# Substitutions in an antibody Fv against an XRE-family transcriptional regulator

The target is a transcriptional regulator with an XRE-family HTH domain, from Actinomycetes.

Target sequence: MPLARAGTPEPLWREVVGRRVRALRRDRGERLADTAERAGISPQYLSEVERGRKDPSSEILAAVAGALEVPLRDLIGLAHADLARGAGARGPVLLAA

Starting Fv, numbered sequentially along each chain: VH: EVQLVESGGGLVKPGGSLRLSCAASGFTDNVFLMHWVRQTPEKRLEWVATITALNGTTYFPDSVKGRFTISRDNAKNSLYLQMNSLRAEDTAVYYCARAYETGDELIAGVMAVWGQGTTVTVSS VL: DIVMTQTPLSLSVTPGQPASISCKSSQRLVEDDGDIYLNWYLQKPGQSPQLLIYYVSNRFSGVPDRFSGSGSGTDFTLKISRVEAEDVGVYYCMQREQLTYTFGGGTKVEIK

Predicted complex (target, then binder):
């Protein structure tokens, strides 16, 4: 799902984090089950996190970052940059996510 | 603008070695996989190597495993392919490739950005 | 390894007419979270490959809407609704299964 359009409310944090988690997992060539197993969560829960439907706890987010072999600070930095770009001047009006 | 530029190709005899380089510029991060892909004189495309950004985990097809190594230097935004025990069938144009992100979406798991290629010729 | 077989090997098309390229995999390509990692590339004469379609059917940025992709399982298709002179070159499909990548053999498209 693309980031929010310019001139509209920022996307939800969980949506931004979820998109970045999904991208990092996909870039590793992993299925949901592979990453979820290493993170100690179910594939269904990881899927919900990736789609922005769940707010992972601090512990879950750290476990997911560990499973992706990305330091948590880098995962958060990437998500922060994604959120900041979503606030910039972009196309048409945001519809609620 | 995002750019990948390969270098280090040349003519080498069978059994010889070459080291290829790929310089990346214009990308907002370096956490994505980087790849080497080669194109044979018959115009077949063949994946050659992949390396992860952080832990340096590497992946190779059987055709080059044990002969090629891949490395990256994230501080220099550079990717390397060390090719040893070269054979005539390794003659190809070698490309580096990686994922591309836009502000609207992340296109992960896809070789979206390719360099111009560097030619390796292995001949007696 | 998954073998990707493209047909036809070459295609000669009258400008403005449609074209269709088939890519068949030796094994079912596995769906992950709704997407299959099957991509299409065009290599124009003298250029490196460029991405056209990713995840079966998504057009990459800047790709005209006359290009479309479809398929599932083992059978995938790239269609060009109206071929233009700038569409000449060699088309490749590519799949990945966990970090193993294989390309089809290519389909050369020419204008007649």
């Amino acid at each position: 799902m693309p980031l929010a359009r310019a001139g509209t409310p920022e996307p939800l944090w969980r949506e931004v984090v979820g998109r970045r988690v999904r991208a990092l997992r996909r870039d590793r060539g992993e299925r949901l089950a592979d990453t979820a197993e290493r993170a100690g969560i179910s594939p269904q829960y990881l899927s919900e996190v990736e789609r922005g439907r769940k707010d992972p706890s601090s512990e879950i987010l750290a476990a997911v970052a560990g499973a992706l072999e990305v330091p948590l600070r880098d995962l958060i930095g990437l998500a922060h940059a994604d959120l900041a770009r979503g606030a910039g001047a972009r196309g048409p009006v945001l519809l609620a996510a | 603008e995002v750019q990948l530029v390969e270098s280090g190709g040349g003519l080498v005899k069978p059994g010889g070695s070459l080291r290829l380089s790929c310089a990346a510029s214009g990308f907002t991060d370096n956490v994505f996989l980087m790849h080497w892909v080669r194109q044979t004189p018959e115009k077949r495309l063949e994946w050659v190597a992949t390396i992860t950004a952080l832990n340096g985990t590497t992946y190779f097809p059987d055709s080059v495993k044990g002969r090629f190594t891949i490395s990256r230097d994230n501080a220099k935004n550079s990717l390397y392919l060390q090719m040893n025990s070269l054979r005539a069938e390794d003659t190809a144009v070698y490309y580096c490739a990686r994922a591309y992100e836009t502000g609207d979406e992340l296109i992960a798991g896809v070789m979206a950005v390719w360099g111009q290629g560097t030619t390796v010729t292995v001949s007696s | 390894d998954i073998v990707m077989t493209q047909t036809p090997l070459s295609l000669s098309v009258t400008p403005g007419q449609p074209a269709s390229i088939s890519c068949k995999s030796s094994q079912r390509l596995v769906e992950d979270d709704g997407d299959i990692y099957l991509n299409w590339y065009l290599q124009k004469p003298g250029q490196s490959p460029q991405l056209l379609i990713y995840y079966v059917s998504n057009r990459f940025s800047g790709v005209p809407d006359r290009f479309s992709g479809s398929g599932s399982g083992t059978d995938f298709t790239l269609k060009i609704s109206r071929v233009e002179a700038e569409d000449v070159g060699v088309y490749y499909c590519m799949q990945r299964e966990q970090l193993t990548y294989t390309f089809g053999g290519g389909t050369k498209v020419e204008i007649k």

All structures and changes in binding described here are computed predictions, not measurements.

## Trial 1: VL L99F

With VL L99F installed, the Fv is predicted to be an equivalent binder, so the starting design remains the parent. In CDR-L3, Leu99 rests against target Arg28 and Gly29. Phenylalanine keeps only Arg28, so the larger ring finds no additional partner.

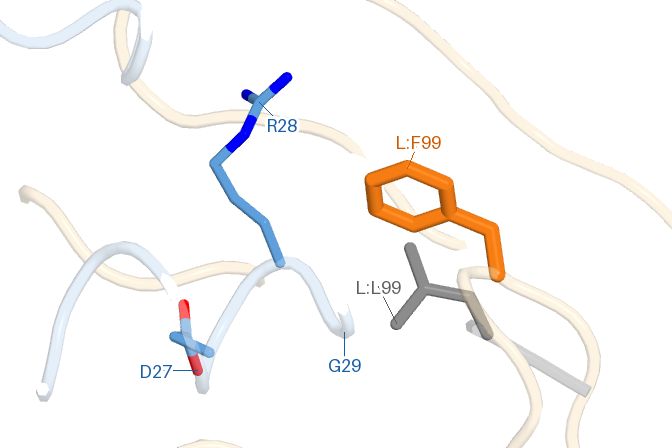
VL L99F, with the old side chain gray, the new one orange, and target Asp27, Arg28 and Gly29 blue. Only one of the repeated predictions is pictured each time, with dashes for its possible hydrogen bonds; the description keeps to bonds found in a majority of the models.

## Trial 2: VL D32E

With VL D32E included, predicted binding tracks the parent closely, and the parent stays. Both acids at this CDR-L1 position pair with target Arg25 and touch Arg31. The longer glutamate loses a hydrogen bond to the target's Leu32 backbone and the pose shifts, suggesting that exact reach is not critical.

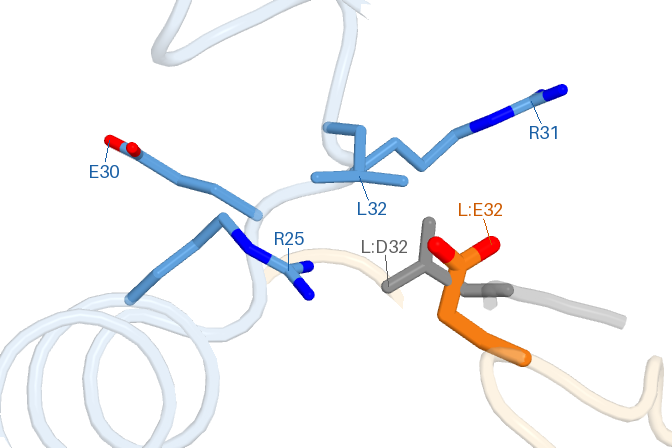
VL D32E beside target Arg25, Arg31 and Leu32.

## Trial 3: VH F32H, VH A108L and VL D33W

The computed verdict on this trio is a large loss, and it is dropped. In the parent, VH Phe32 touches target Asp27, VH Ala108 sits against Ala23, Arg26 and Asp27, and VL Asp33 pairs with Arg22 and Arg25. The variant cannot be placed reliably. Crowding and lost charge pairing are plausible causes, but no substitution is isolated.

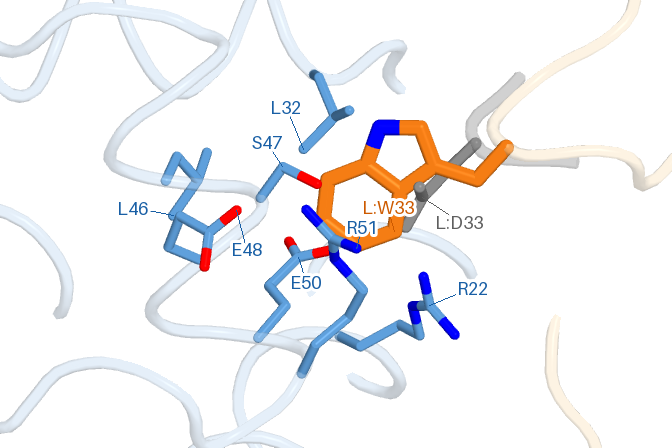
VL D33W laid onto the parent's pose, near target Arg22, Leu32, Glu50 and Arg51.

## Trial 4: VL D35W

VL D35W reduces predicted target engagement and is not kept. Asp35 in CDR-L1 forms a salt bridge with target Arg26. Tryptophan still touches that arginine, but the bridge disappears and the pose shifts. A bulky ring appears ill suited to this charged spot.

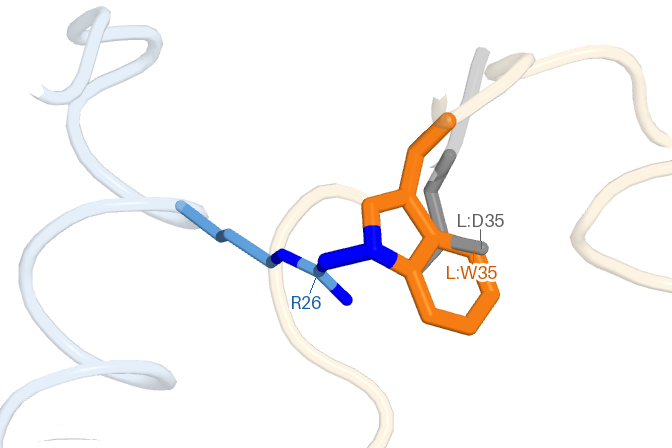
VL D35W beside target Arg26.

## Trial 5: VH N55D

The Fv bearing VH N55D is expected to bind about as well as the parent, which stays. In CDR-H2, a hydrogen bond to target Glu69 gives way to two neighbouring negative charges. Rearranged CDR-L1 contacts, including a salt bridge from VL Asp32 to target Arg26, may offset the repulsion.

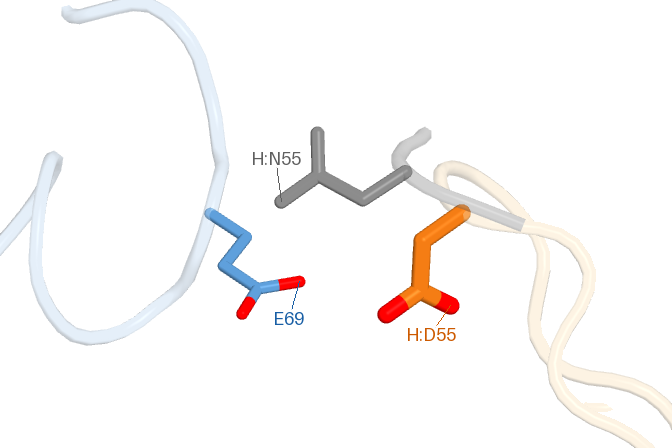
VH N55D beside target Glu69.

## Trial 6: VH L33F, VH D104T and VL D35R

With these three installed, the Fv is predicted to be a far inferior binder, and the parent stays. Beforehand, VH Leu33 makes a backbone hydrogen bond to target Asp27, VH Asp104 grazes the target's N-terminus, and VL Asp35 pairs with Arg26. No dependable pose emerges afterwards. Arginine facing arginine could be repulsive, though the other substitutions may share the blame.

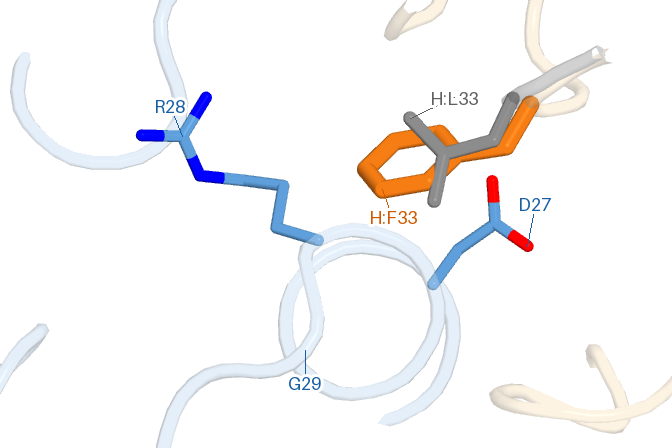
VH L33F laid onto the parent's pose, near target Asp27, Arg28 and Gly29.

## Trial 7: VH E101D, VH A108V and VL E97L

With this set included, modelled binding stays close to the parent's, and nothing is carried forward. In CDR-H3, the shorter Asp101 keeps the salt bridge to target Arg20, while Val108 touches the same residues as alanine. VL position 97 makes no lasting contact either way. Preserving the contact chemistry probably explains the tolerance.

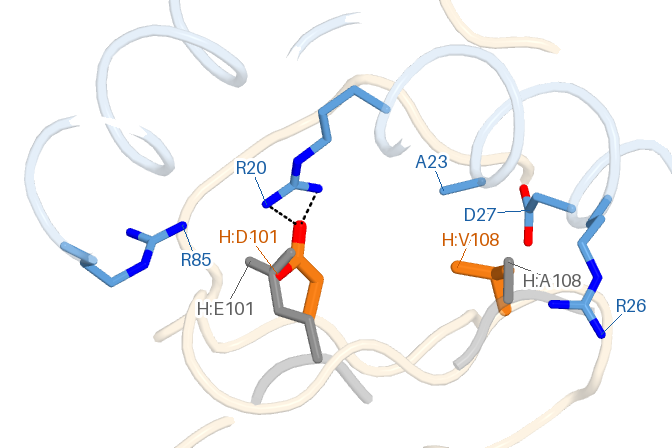
VH A108V and E101D with target Arg20, Ala23, Arg26, Asp27 and Arg85.

## Trial 8: VH L54D, VH G109E and VL D35Y

The predicted verdict on this combination is a large loss, so it is discarded. In the parent, VH Leu54 lies against target Val70, the VH Gly109 backbone bonds to Asp27, and VL Asp35 pairs with Arg26. The variant's pose is uncertain. One new acid would face a hydrophobic residue and the other an acid, while tyrosine cannot form a salt bridge. Any of these could contribute.

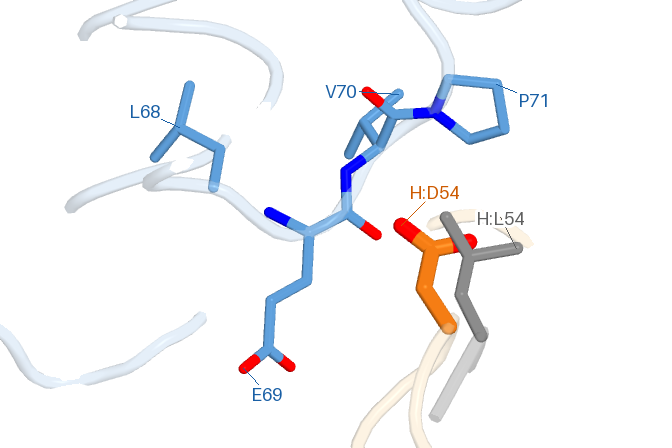
VH L54D laid onto the parent's pose, near target Glu69, Val70 and Pro71.

## Trial 9: VL D35S

VL D35S leaves predicted engagement comparable, and the parent stays. Serine replaces the salt bridge to target Arg26 with a hydrogen bond. Read alongside tryptophan, this suggests that a small polar partner suffices here, even without a charge.

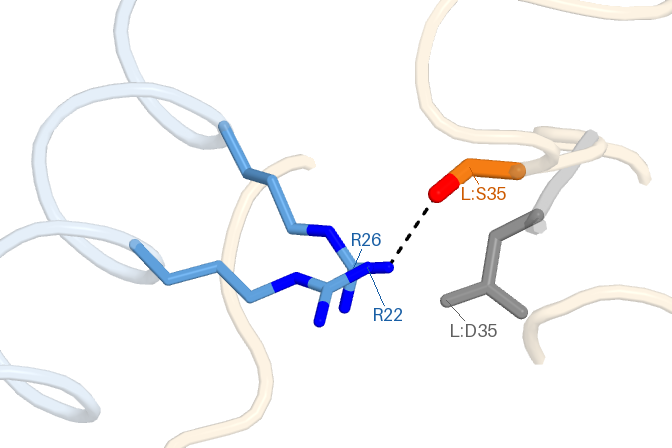
VL D35S beside target Arg22 and Arg26.

## Trial 10: VH G109R

The Fv bearing VH G109R is expected to bind far worse than the parent and is dropped. Gly109 in CDR-H3 approaches target Asp27 closely enough for a backbone hydrogen bond. Arginine might seem a natural partner for that acid, yet it yields no reliable pose. There is probably no room for a long side chain.

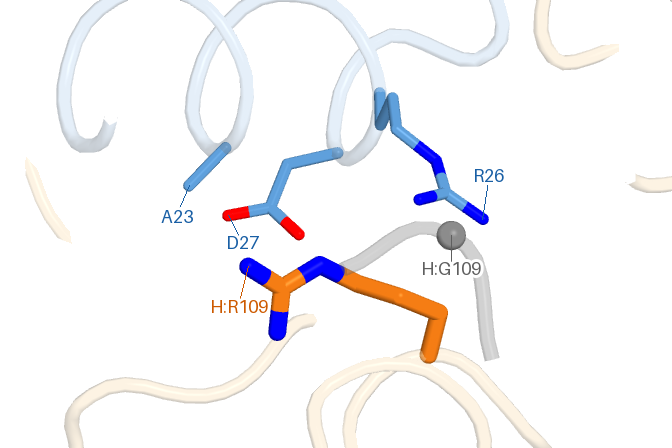
VH G109R near target Ala23, Arg26 and Asp27.

## Trial 11: VH D29K, VH D104L and VL Y55W

With these installed, the Fv is predicted to be an equivalent binder, and the parent stays. VH Leu104 settles against target Pro11, Arg19 and Asp82, whereas aspartate only grazes the N-terminus. VH Lys29 loses the contact with target Leu78, and VL position 55 still just brushes Arg26. The pose shifts and CDR-H1 gives up contacts with target Leu24 and Asp27, so gains and losses may cancel.

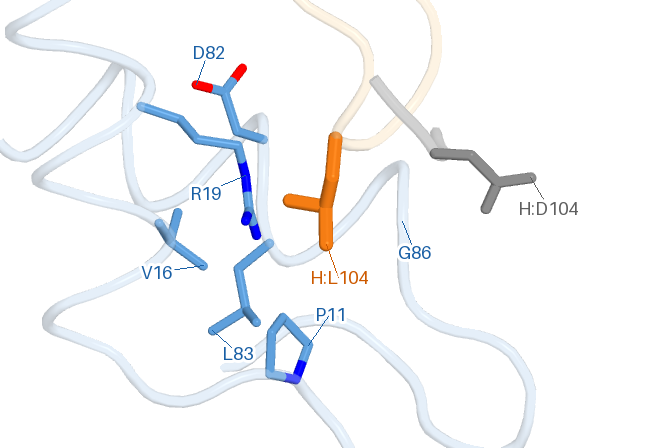
VH D104L, with the parent laid onto the new pose, near target Pro11, Arg19 and Asp82.

## Trial 12: VH T57K

With VH T57K included, the Fv is predicted to outbind the parent and becomes the new parent. Thr57 in CDR-H2 has no consistent target contact. Lysine sits near target Arg28, another positive charge, and VH Ala108 loses contact with Arg26 and Asp27. These contacts do not explain the gain.

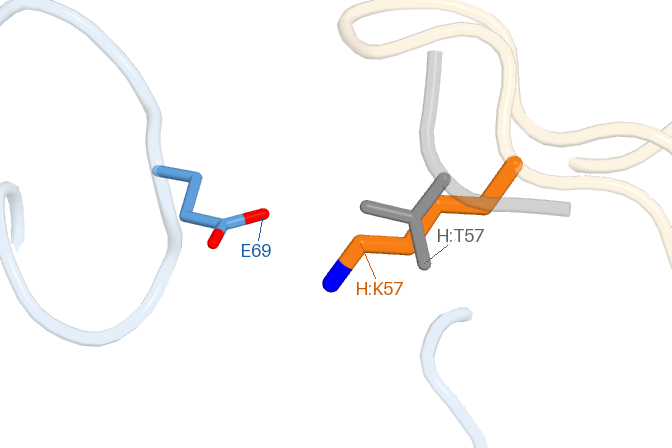
VH T57K with target Glu69.

## Trial 13: VH G109R

The computed verdict on VH G109R, now alongside VH Lys57, is again a large loss, and glycine stays. The parent retains the backbone hydrogen bond to target Asp27, while the variant cannot be positioned with confidence. The repeat supports the inference that space is tight here.

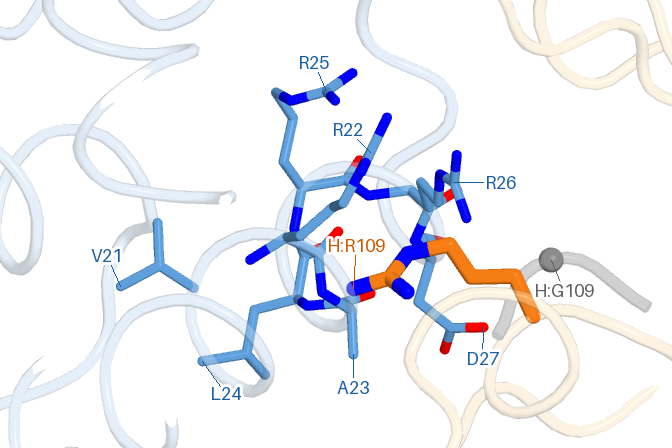
VH G109R laid onto the parent's pose, along target Val21 to Asp27.

## Trial 14: VH L106Y

VH L106Y improves predicted engagement and is carried forward. In CDR-H3, Leu106 touches target Arg20 and Ala23. Tyrosine keeps Ala23 and trades Arg20 for packing and a hydrogen bond with Asp27. Its combination of ring and hydroxyl may suit this partly polar helix surface, even though VH Phe32 and Leu33 each lose an interaction with Asp27.

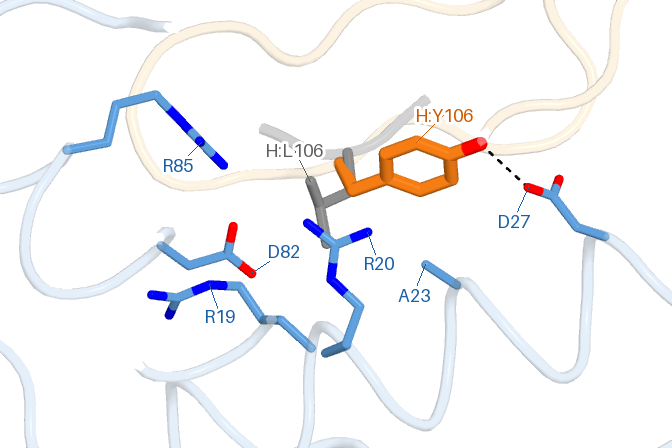
VH L106Y near target Arg20, Ala23 and Asp27.

## Trial 15: VL Q98G

The Fv bearing VL Q98G is expected to hold the target about as well as the parent, which stays. Both glutamine and glycine at this CDR-L3 position merely skim target Gly29, so the side chain appears to contribute little.

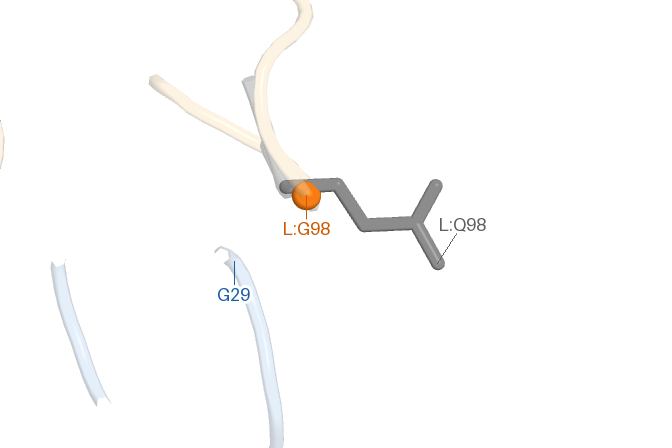
VL Q98G beside target Gly29.

## Trial 16: VH T52N, VH Y106L and VL Q98G

With these three installed, the Fv is predicted to be a superior binder, and all are kept. In CDR-H2, Asn52 makes a hydrogen bond to the target's Asp27 backbone, where threonine has no stable contact. VH position 106 returns to leucine, keeping target Ala23 but releasing Asp27, and VL Gly98 still skims Gly29. In CDR-H1, Asn30 gains contacts with target Arg20 and Leu78, and Phe32 with Leu24, while Val31 leaves Leu78.

The Asn52 bond is a plausible contributor, since Q98G alone is neutral and tyrosine outranks leucine in trial 14. However, T52N is never tested alone, so the gain belongs to the combination.

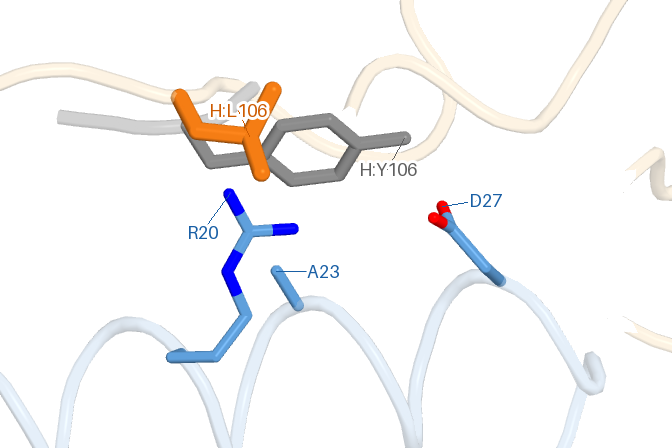
VH Y106L near target Arg20, Ala23 and Asp27.

## The best design

The trial 16 design ranks best, with far better predicted binding than the start and a confidently modelled interface. It differs from the start by VH T52N, VH T57K and VL Q98G.

Final sequence: VH: EVQLVESGGGLVKPGGSLRLSCAASGFTDNVFLMHWVRQTPEKRLEWVATINALNGKTYFPDSVKGRFTISRDNAKNSLYLQMNSLRAEDTAVYYCARAYETGDELIAGVMAVWGQGTTVTVSS VL: DIVMTQTPLSLSVTPGQPASISCKSSQRLVEDDGDIYLNWYLQKPGQSPQLLIYYVSNRFSGVPDRFSGSGSGTDFTLKISRVEAEDVGVYYCMQREGLTYTFGGGTKVEIK

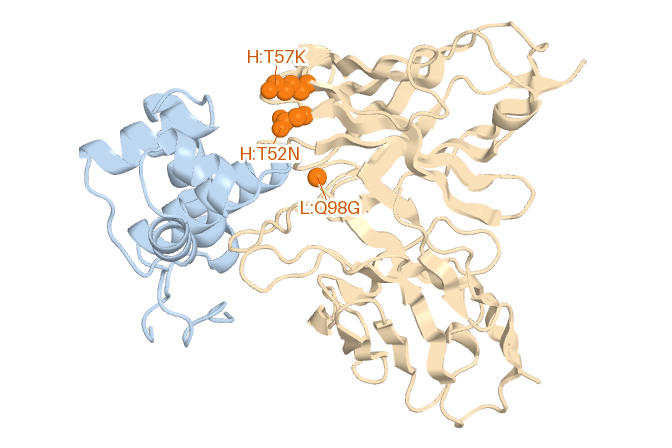
The whole complex, with the target pale blue, the Fv pale orange and side chains that differ from the start as orange spheres.

## What the predictions favor

The predictions favor acidic and polar side chains facing the target's arginine-rich helix. VL Asp32, Asp33 and Asp35 together engage target Arg22, Arg25, Arg26 and nearby Arg51, while VL Tyr37 and Arg96 add hydrogen bonds to Arg26. Glutamate is tolerated at VL 32 and serine at VL 35. VH Glu101 pairs with target Arg20 and Arg85, and VH Asp104 with Arg19 and Arg90, although an earlier combination tolerates leucine at 104.

Around target Ala23 and Asp27, they favor a close fit: glycine at VH 109, a small hydrophobic residue at VH 108, and leucine or tyrosine at VH 106. Two gains coincide with a new hydrogen bond to Asp27, from VH Tyr106 or Asn52. VH Phe32, VH Leu33 and VL Leu99 supply further packing, and lysine is preferred to threonine at VH 57 for unclear reasons.

The clearest things to avoid are arginine at VH 109 and tryptophan at VL 35. Other bulky replacements for VL Asp33 or Asp35 also look unfavorable, but that evidence comes only from combinations.